Editing a minibinder against a Bradyrhizobium ABM domain-containing protein

The target was an ABM domain-containing protein from Bradyrhizobium: MKHFMIRYQFKNGTTEEWHREIARFIKAIDGDPELKGRIFYRVLKARDEGSYFHLASASDEGAQKALQSRDFFRAYQEMTRKIAGGEVTVTPIEVIDQTIASAG

The starting minibinder was: FSENMRRARDSLEGALFMAGTVEDLRFLSAQELRKIDLSEQPPEHVDLLRFIVNNPPRSPEEGERKYREYSAILEGLLEELKRMEAEAAR

Folding the sequences together gives this model.
């Protein structure tokens, strides 16, 4: 499984509009039969700060390539860079340990 | 396989995940050149990064061709770094 952490500071636009774009992106993943169940994407915001974190996982390299080929993913990446003022850090990460999934 | 090379590999892999335009690929190549110790990298990797930075698209159509071309170049660099890491771990 491939894991990435996306980090940035919110710099442009409004959080209300950005959260709507995020919701649209998440729904597009969940509605895609080749991505659903193979792409796991969580968007997090630090409270009281402008820091955002995306935790993205793909079941395998094939799932990752499928996501990257989607026009809505490329559009979302461009919007993310605009929101952050061009400063986005993406780090491959690994799971060291985790509890058993409980909330589904 | 040095810590600098490991950082270059991780940075490249992460940035390629999110790169959606030729401008994204050029930006990440410039970041790579600023972040790494160039004396510790293969000279051809440095040359390819500089090539990408110095050759912007001149039209939207060229942008799509160069996105594919530069993606392939950077994927190739990533794969070479992975092979070097695997060889060093033997």
């Amino acid at each position: 499984m491939k894991h990435f952490m996306i980090r940035y500071q919110f710099k442009n636009g409004t959080t209300e509009e950005w959260h709507r774009e995020i919701a649209r992106f998440i729904k597009a993943i969940d509605g895609d039969p080749e991505l659903k169940g193979r792409i796991f994407y969580r968007v997090l915001k630090a409270r009281d700060e402008g820091s955002y974190f995306h935790l993205a996982s793909a079941s395998d390299e094939g799932a990752q390539k499928a996501l990257q080929s989607r026009d809505f993913f490329r559009a979302y990446q461009e919007m993310t860079r605009k929101i952050a003022g061009g400063e986005v850090t993406v780090t491959p990460i690994e799971v060291i340990d985790q509890t058993i999934a409980s909330a589904g | 396989f040095s810590e600098n090379m490991r950082r270059a590999r991780d940075s490249l892999e992460g940035a390629l995940f999110m790169a959606g335009t030729v401008e994204d690929l050029r930006f990440l190549s410039a970041q790579e050149l600023r972040k790494i110790d160039l004396s510790e990298q293969p000279p051809e990797h440095v040359d390819l990064l500089r090539f990408i930075v110095n050759n912007p698209p001149r039209s939207p159509e060229e942008g799509e061709r160069k996105y594919r071309e530069y993606s392939a170049i950077l994927e190739g660099l990533l794969e070479e770094l992975k092979r070097m890491e695997a060889e060093a771990a033997r």

All structures and effects on binding here were computed predictions, not measurements.

1. The first design carried p.Met18Val/p.Leu28Phe. Binder Met18, in helix 1, had touched target Ile6, Gln77 and Val90, while Leu28, in helix 2, had no lasting partner. With these edits, predicted affinity rose sharply, and this design became the reference for comparison and further editing. The binder shifted: Val18 kept target Ile6 and Val90, Phe28 reached target Val88 and Val90, and Phe27 gained target Arg81, Gly86 and Glu87. The new ring plausibly covered exposed hydrophobic surface, although neither edit was tested alone.

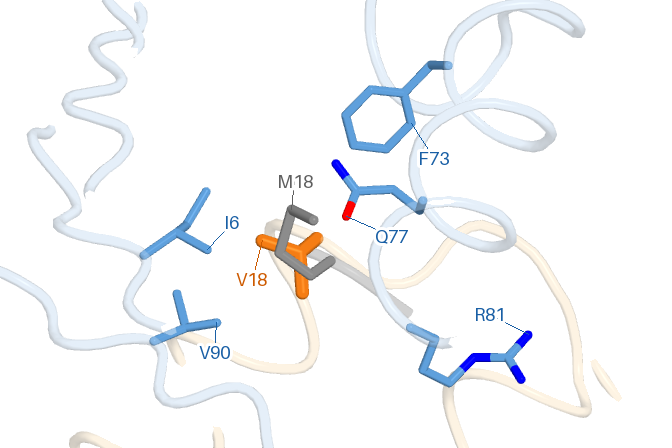
The p.Met18Val edit (old side chain gray, new orange) with target Ile6, Phe73, Gln77 and Val90 (blue). Only one of the repeated predictions is pictured each time, with dashes for its possible hydrogen bonds; the text counts only contacts that most of the models share.

2. The edit p.Gln31Val replaced a helix 2 glutamine that lay against target Glu87 and hydrogen-bonded to the backbone of target Val88. The computed verdict was greatly reduced binding, and the reference stood. Binder Val31 held no stable contact, the pose moved, and Phe27 lost target Arg81, Glu87 and Val88. Valine's side chain cannot hydrogen-bond, so an anchor for helix 2 had probably gone.

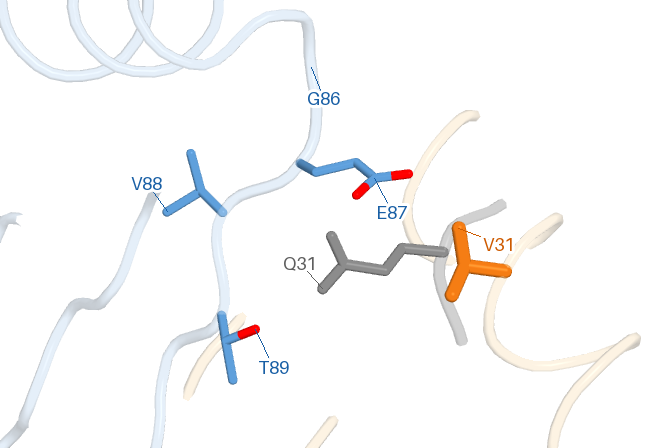
The p.Gln31Val edit beside target Gly86, Glu87, Val88 and Thr89.

3. Next came p.Val18Met/p.Asp47Glu. Binder Val18 had touched target Ile6 and Val90, whereas Asp47, in helix 3, had no regular contact. For predicted binding, the pair was beneficial, and it entered the reference. Met18 kept the valine's partners and added target Phe73 and a backbone hydrogen bond with target Gln77. Binder Glu47 remained unengaged, so methionine's longer nonpolar reach was the likelier, though unproven, cause.

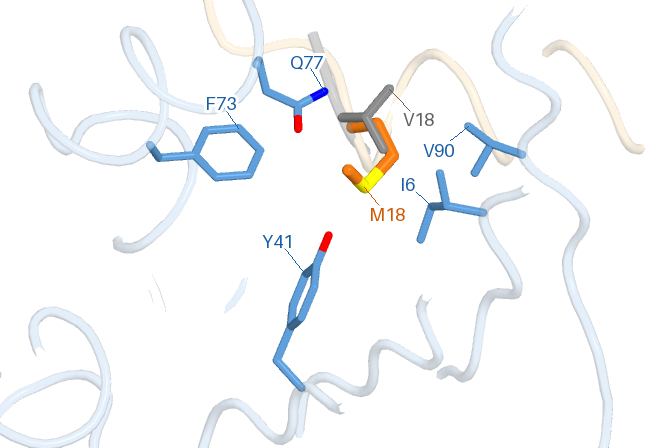
The p.Val18Met edit among target Ile6, Tyr41, Phe73, Gln77 and Val90.

4. The edit p.Thr21Ser changed a residue in the loop after binder helix 1 that had rested on target Arg74. As a result, predicted affinity was gained, and the edit was carried forward. Ser21 only grazed target Arg81, but binder Phe17 gained target Ala58 and binder Asp24 gained target Gln77. Removing a methyl group may have let the flanking helices settle closer.

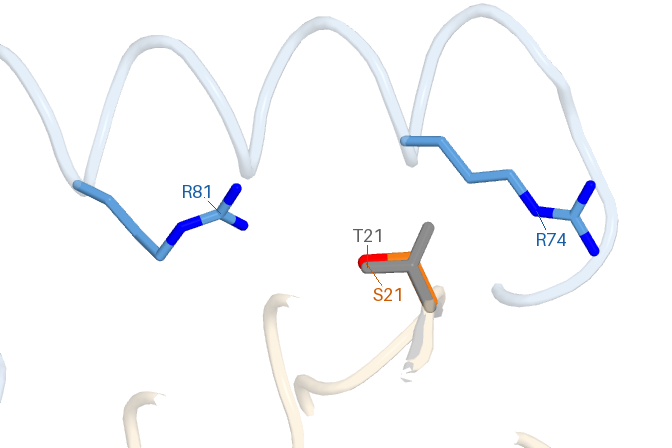
The p.Thr21Ser edit near target Arg74 and Arg81.

5. In p.Phe27Trp/p.Tyr67Ser, the helix 2 phenylalanine had lain across target Arg81, Gly86, Glu87 and Val88, and the helix 4 tyrosine had brushed target Gln68. Introducing these edits greatly decreased predicted affinity, and they were dropped. The binder could not be placed reliably, leaving no contacts to interpret. Tryptophan may have been too bulky, or the tyrosine may have supported the binder's fold.

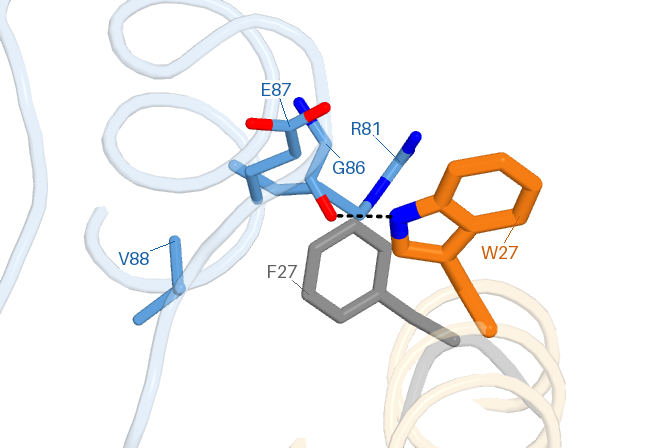
The p.Phe27Trp edit with target Arg81, Gly86, Glu87 and Val88.

6. The pair p.Phe28Leu/p.Glu64Asp altered the ring on target Val88 and Val90 and a helix 4 glutamate salt-bridged to target Arg74. Modelled in complex, this design seemed a much weaker binder and was set aside. Neither new residue kept a steady contact, and the binder shifted. Both side chains were probably too short for their former partners, though their shares of the loss were unknown.

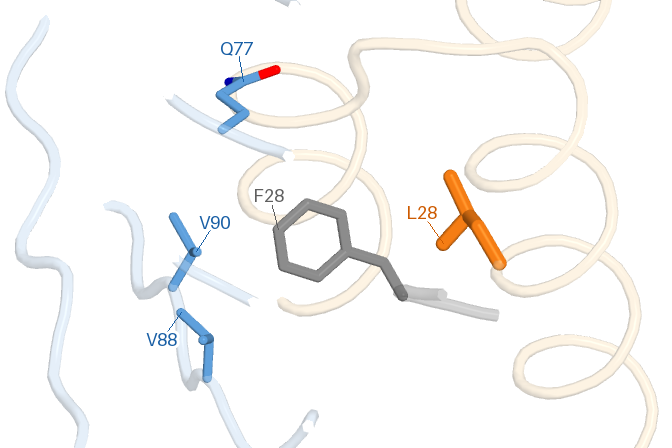
The p.Phe28Leu edit facing target Gln77, Val88 and Val90.

7. The design p.Phe17Ser/p.Phe28Leu changed the same ring together with binder Phe17, in helix 1, which contacted target Phe4, Ala56, Ala58 and Gln64. With both edits, expected affinity fell steeply, so the reference stayed. Ser17 still touched target Phe4 and hydrogen-bonded to target Gln64 but lost the alanines, while Leu28 scarcely reached target Val88. The new hydrogen bond apparently could not repay the lost hydrophobic packing.

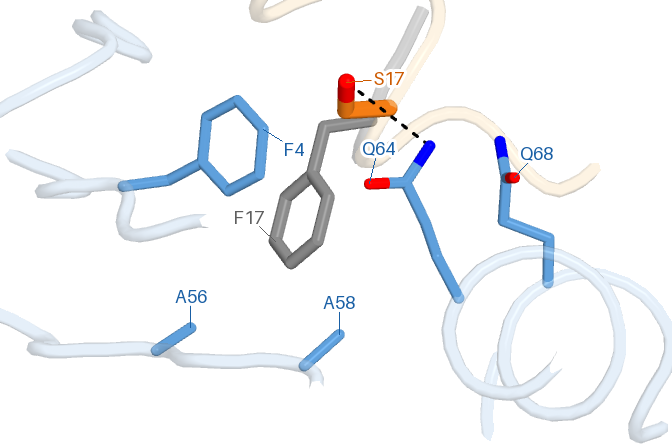
The p.Phe17Ser edit among target Phe4, Ala56, Ala58, Gln64 and Gln68.

8. In p.Asp10Asn/p.Glu64Arg, the helix 1 aspartate had leaned on target Pro92 and the glutamate had paired with target Arg74. The predicted verdict was reduced binding, and neither edit was kept. Asn10 still met target Pro92, but Arg64 found no lasting partner, and binder Gly20 lost its backbone hydrogen bond with target Arg74. Placing a positive charge near that arginine was the likelier cause.

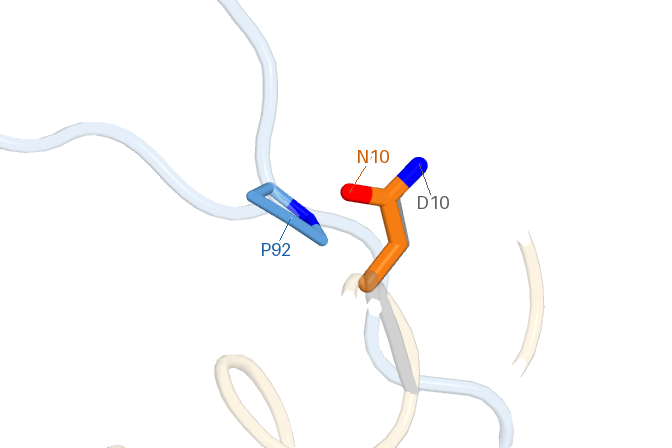
The p.Asp10Asn edit next to target Pro92.

9. Both edits in p.Phe28Val/p.Arg34Gln lay in helix 2, where Phe28 covered target Val88 and Val90 and Arg34 hydrogen-bonded to the backbone of target Gly86. As far as modelled binding went, they were strongly detrimental and were discarded. Both positions disengaged and the pose changed. Valine, like leucine, was presumably too small to replace the ring, and glutamine may have lacked arginine's reach.

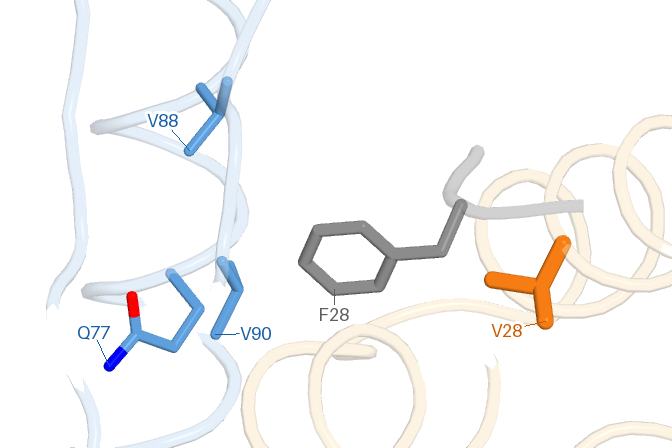
The p.Phe28Val edit opposite target Gln77, Val88 and Val90.

10. The edits p.Asp10Ile/p.Asp24Leu replaced the aspartate on target Pro92 and a helix 2 aspartate that touched target Gln77 and formed a salt bridge with target Arg81. As a result, much predicted affinity was lost, and the reference held. No dependable binding arrangement emerged. Leucine could not pair with the arginine's charge, a plausible cause, but the isoleucine may also have contributed.

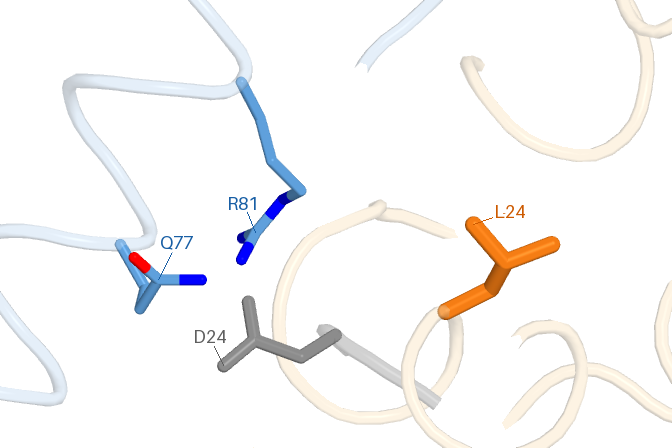
The p.Asp24Leu edit, laid onto the reference pose, with target Gln77 and Arg81.

11. The design p.Phe17Met/p.Tyr67Ser revisited the ring against target Phe4, Ala56, Ala58 and Gln64, and the tyrosine skimming target Gln68. Introducing the pair sharply decreased computed affinity, and it was not retained. Met17 kept target Phe4 and Gln64 but missed the alanines, and binder Glu64 lost its salt bridge. A flexible chain probably filled this site less well than a ring, although Ser67 could have shared the blame.

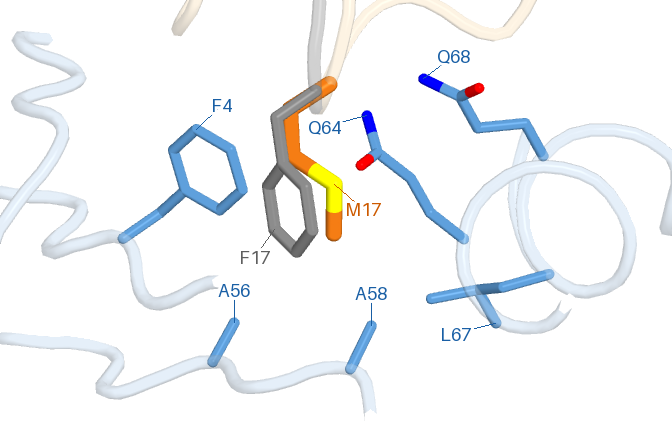
The p.Phe17Met edit surrounded by target Phe4, Ala56, Ala58 and Gln64.

12. In p.Gly20Ser/p.Gln31Lys, the loop glycine had made a backbone hydrogen bond with target Arg74, and the glutamine had engaged target Glu87 and Val88. The modelled design seemed a far weaker binder, leaving the reference in place. Its position on the target was too uncertain to reveal a cause. The loop may have needed glycine's backbone freedom, or lysine may have missed glutamine's hydrogen bond.

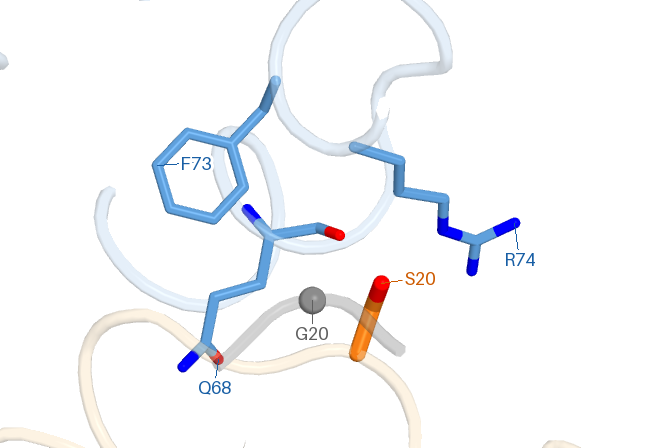
The p.Gly20Ser edit, overlaid on the reference pose, with target Gln68, Phe73 and Arg74.

13. The pair p.Ala19Ser/p.Ser21Thr lay in that loop, where Ala19 made a backbone hydrogen bond with target Gln68 and Ser21 grazed target Arg81. With these edits, predicted affinity stayed about where it was, and the reference was kept. Ser19 lightly touched target Gln68 and Phe73, while Thr21 returned to target Arg74. Since serine at position 21 had been favored in design 4, Ser19 may have offset the reversal, but the contacts did not show how.

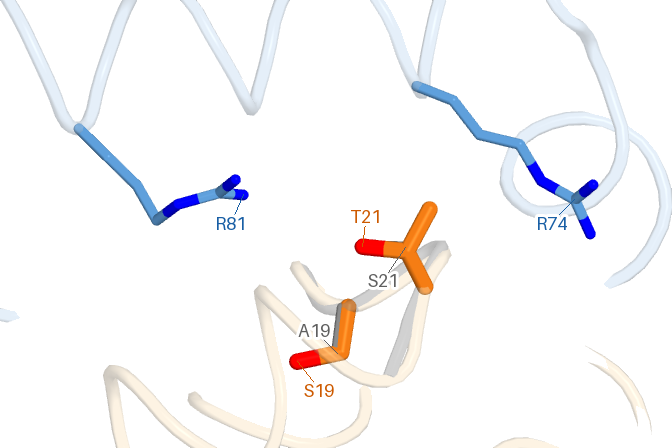
The p.Ala19Ser/p.Ser21Thr edits with target Arg74 and Arg81.

14. The edits p.Met18Gln/p.Gly20Ala changed the methionine on target Ile6, Phe73 and Val90 and the glycine bonded to target Arg74. The computed verdict was much poorer binding, and both were rejected. Gln18 kept target Ile6 and Val90 and hydrogen-bonded to target Gln77. Ala20 pressed on target Phe73 and Arg74, but the loop's backbone hydrogen bonds were lost. A polar amide on a hydrophobic patch, a crowded loop, or both could have been responsible.

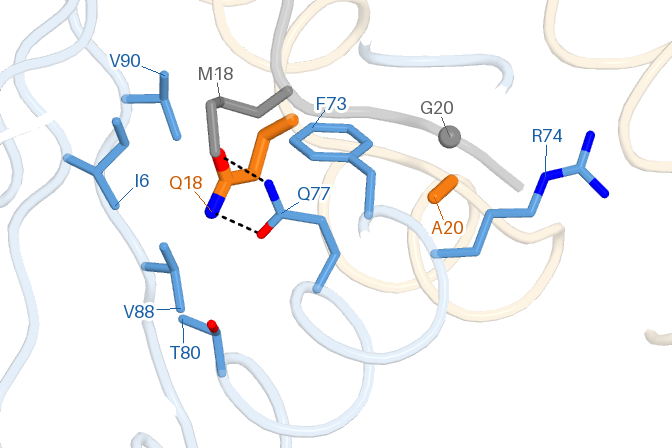
The p.Met18Gln/p.Gly20Ala edits among target Ile6, Phe73, Arg74, Gln77 and Val90.

15. The design p.Asp10Asn/p.Ser11Phe altered helix 1, where Asp10 rested on target Pro92 and Ser11 just reached target Val90. For predicted binding, it was detrimental and went no further. Asn10 kept its contact and Phe11 made no stable one, while binder Glu13, Phe17 and Met18 lost target Phe4, Ala58 and Phe73, respectively. The added bulk may have unsettled the helix, though Asn10, shared with design 8, could not be cleared.

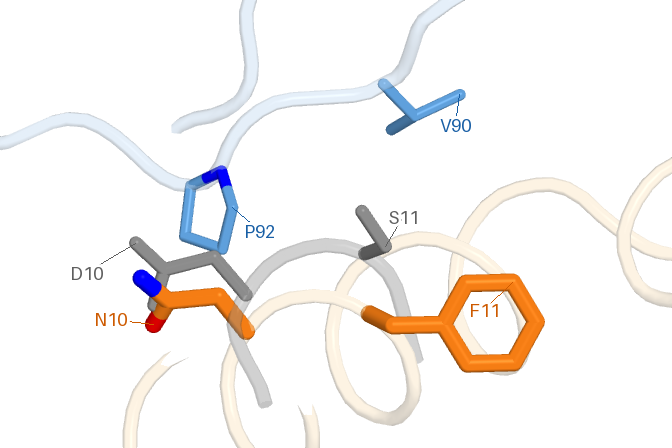
The p.Asp10Asn/p.Ser11Phe edits near target Val90 and Pro92.

16. The pair p.Ala19Ile/p.Ser21Thr replaced the loop alanine bonded to target Gln68 and the serine beside target Arg81. As a result, a great deal of expected affinity was lost, and the reference remained. The binder had no trustworthy placement. This design differed from design 13 only at position 19, which suggested that the loop accommodated small serine but not branched isoleucine.

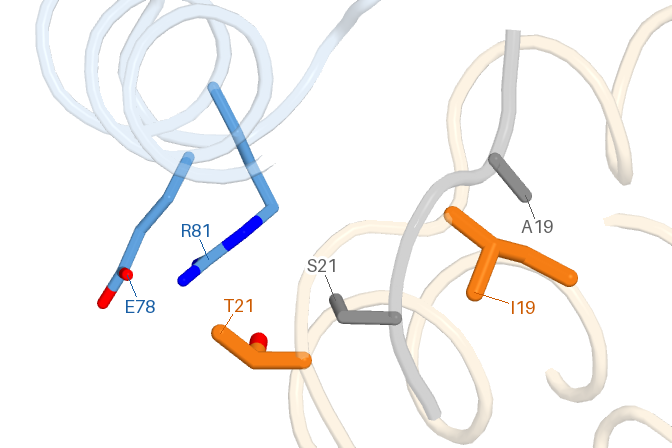
The p.Ala19Ile/p.Ser21Thr edits with target Glu78 and Arg81.

The best overall was design 4, which differed from the start by p.Thr21Ser/p.Leu28Phe/p.Asp47Glu and was predicted to bind far better: FSENMRRARDSLEGALFMAGSVEDLRFFSAQELRKIDLSEQPPEHVELLRFIVNNPPRSPEEGERKYREYSAILEGLLEELKRMEAEAAR

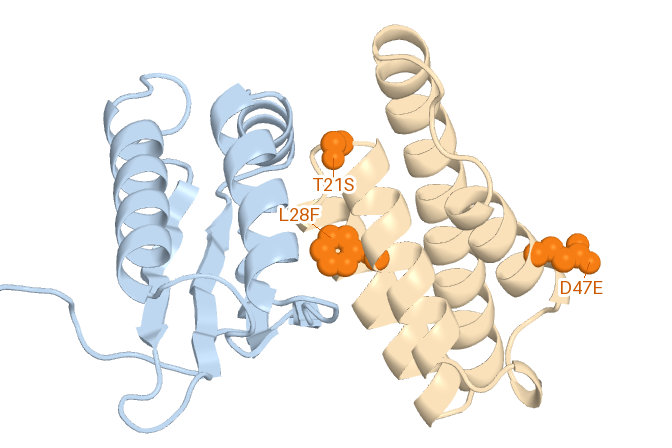
The final complex, with the target pale blue, the binder pale orange and side chains that differ from the start as orange spheres.

The predictions favored a hydrophobic center on the binder: Phe17 against target Phe4, Ala56 and Ala58, a long nonpolar Met18 against target Ile6, Phe73 and Val90, Phe27 across the target loop around Glu87, and Phe28 over target Val88 and Val90. Around it, they favored acidic binder residues, Asp24 and Glu64, facing target Arg81 and Arg74, with binder Gln31 and Arg34 hydrogen-bonding to the target backbone. The binder loop fared best with small residues at positions 19 to 21.

The changes to avoid, by these predictions, were resizing the interface phenylalanines, making position 18 polar, removing the salt bridges or the Gln31 hydrogen bond, and adding bulk to the loop. Most edits came in pairs, so the preferences at binder positions 19, 21 and 31 had the most direct support.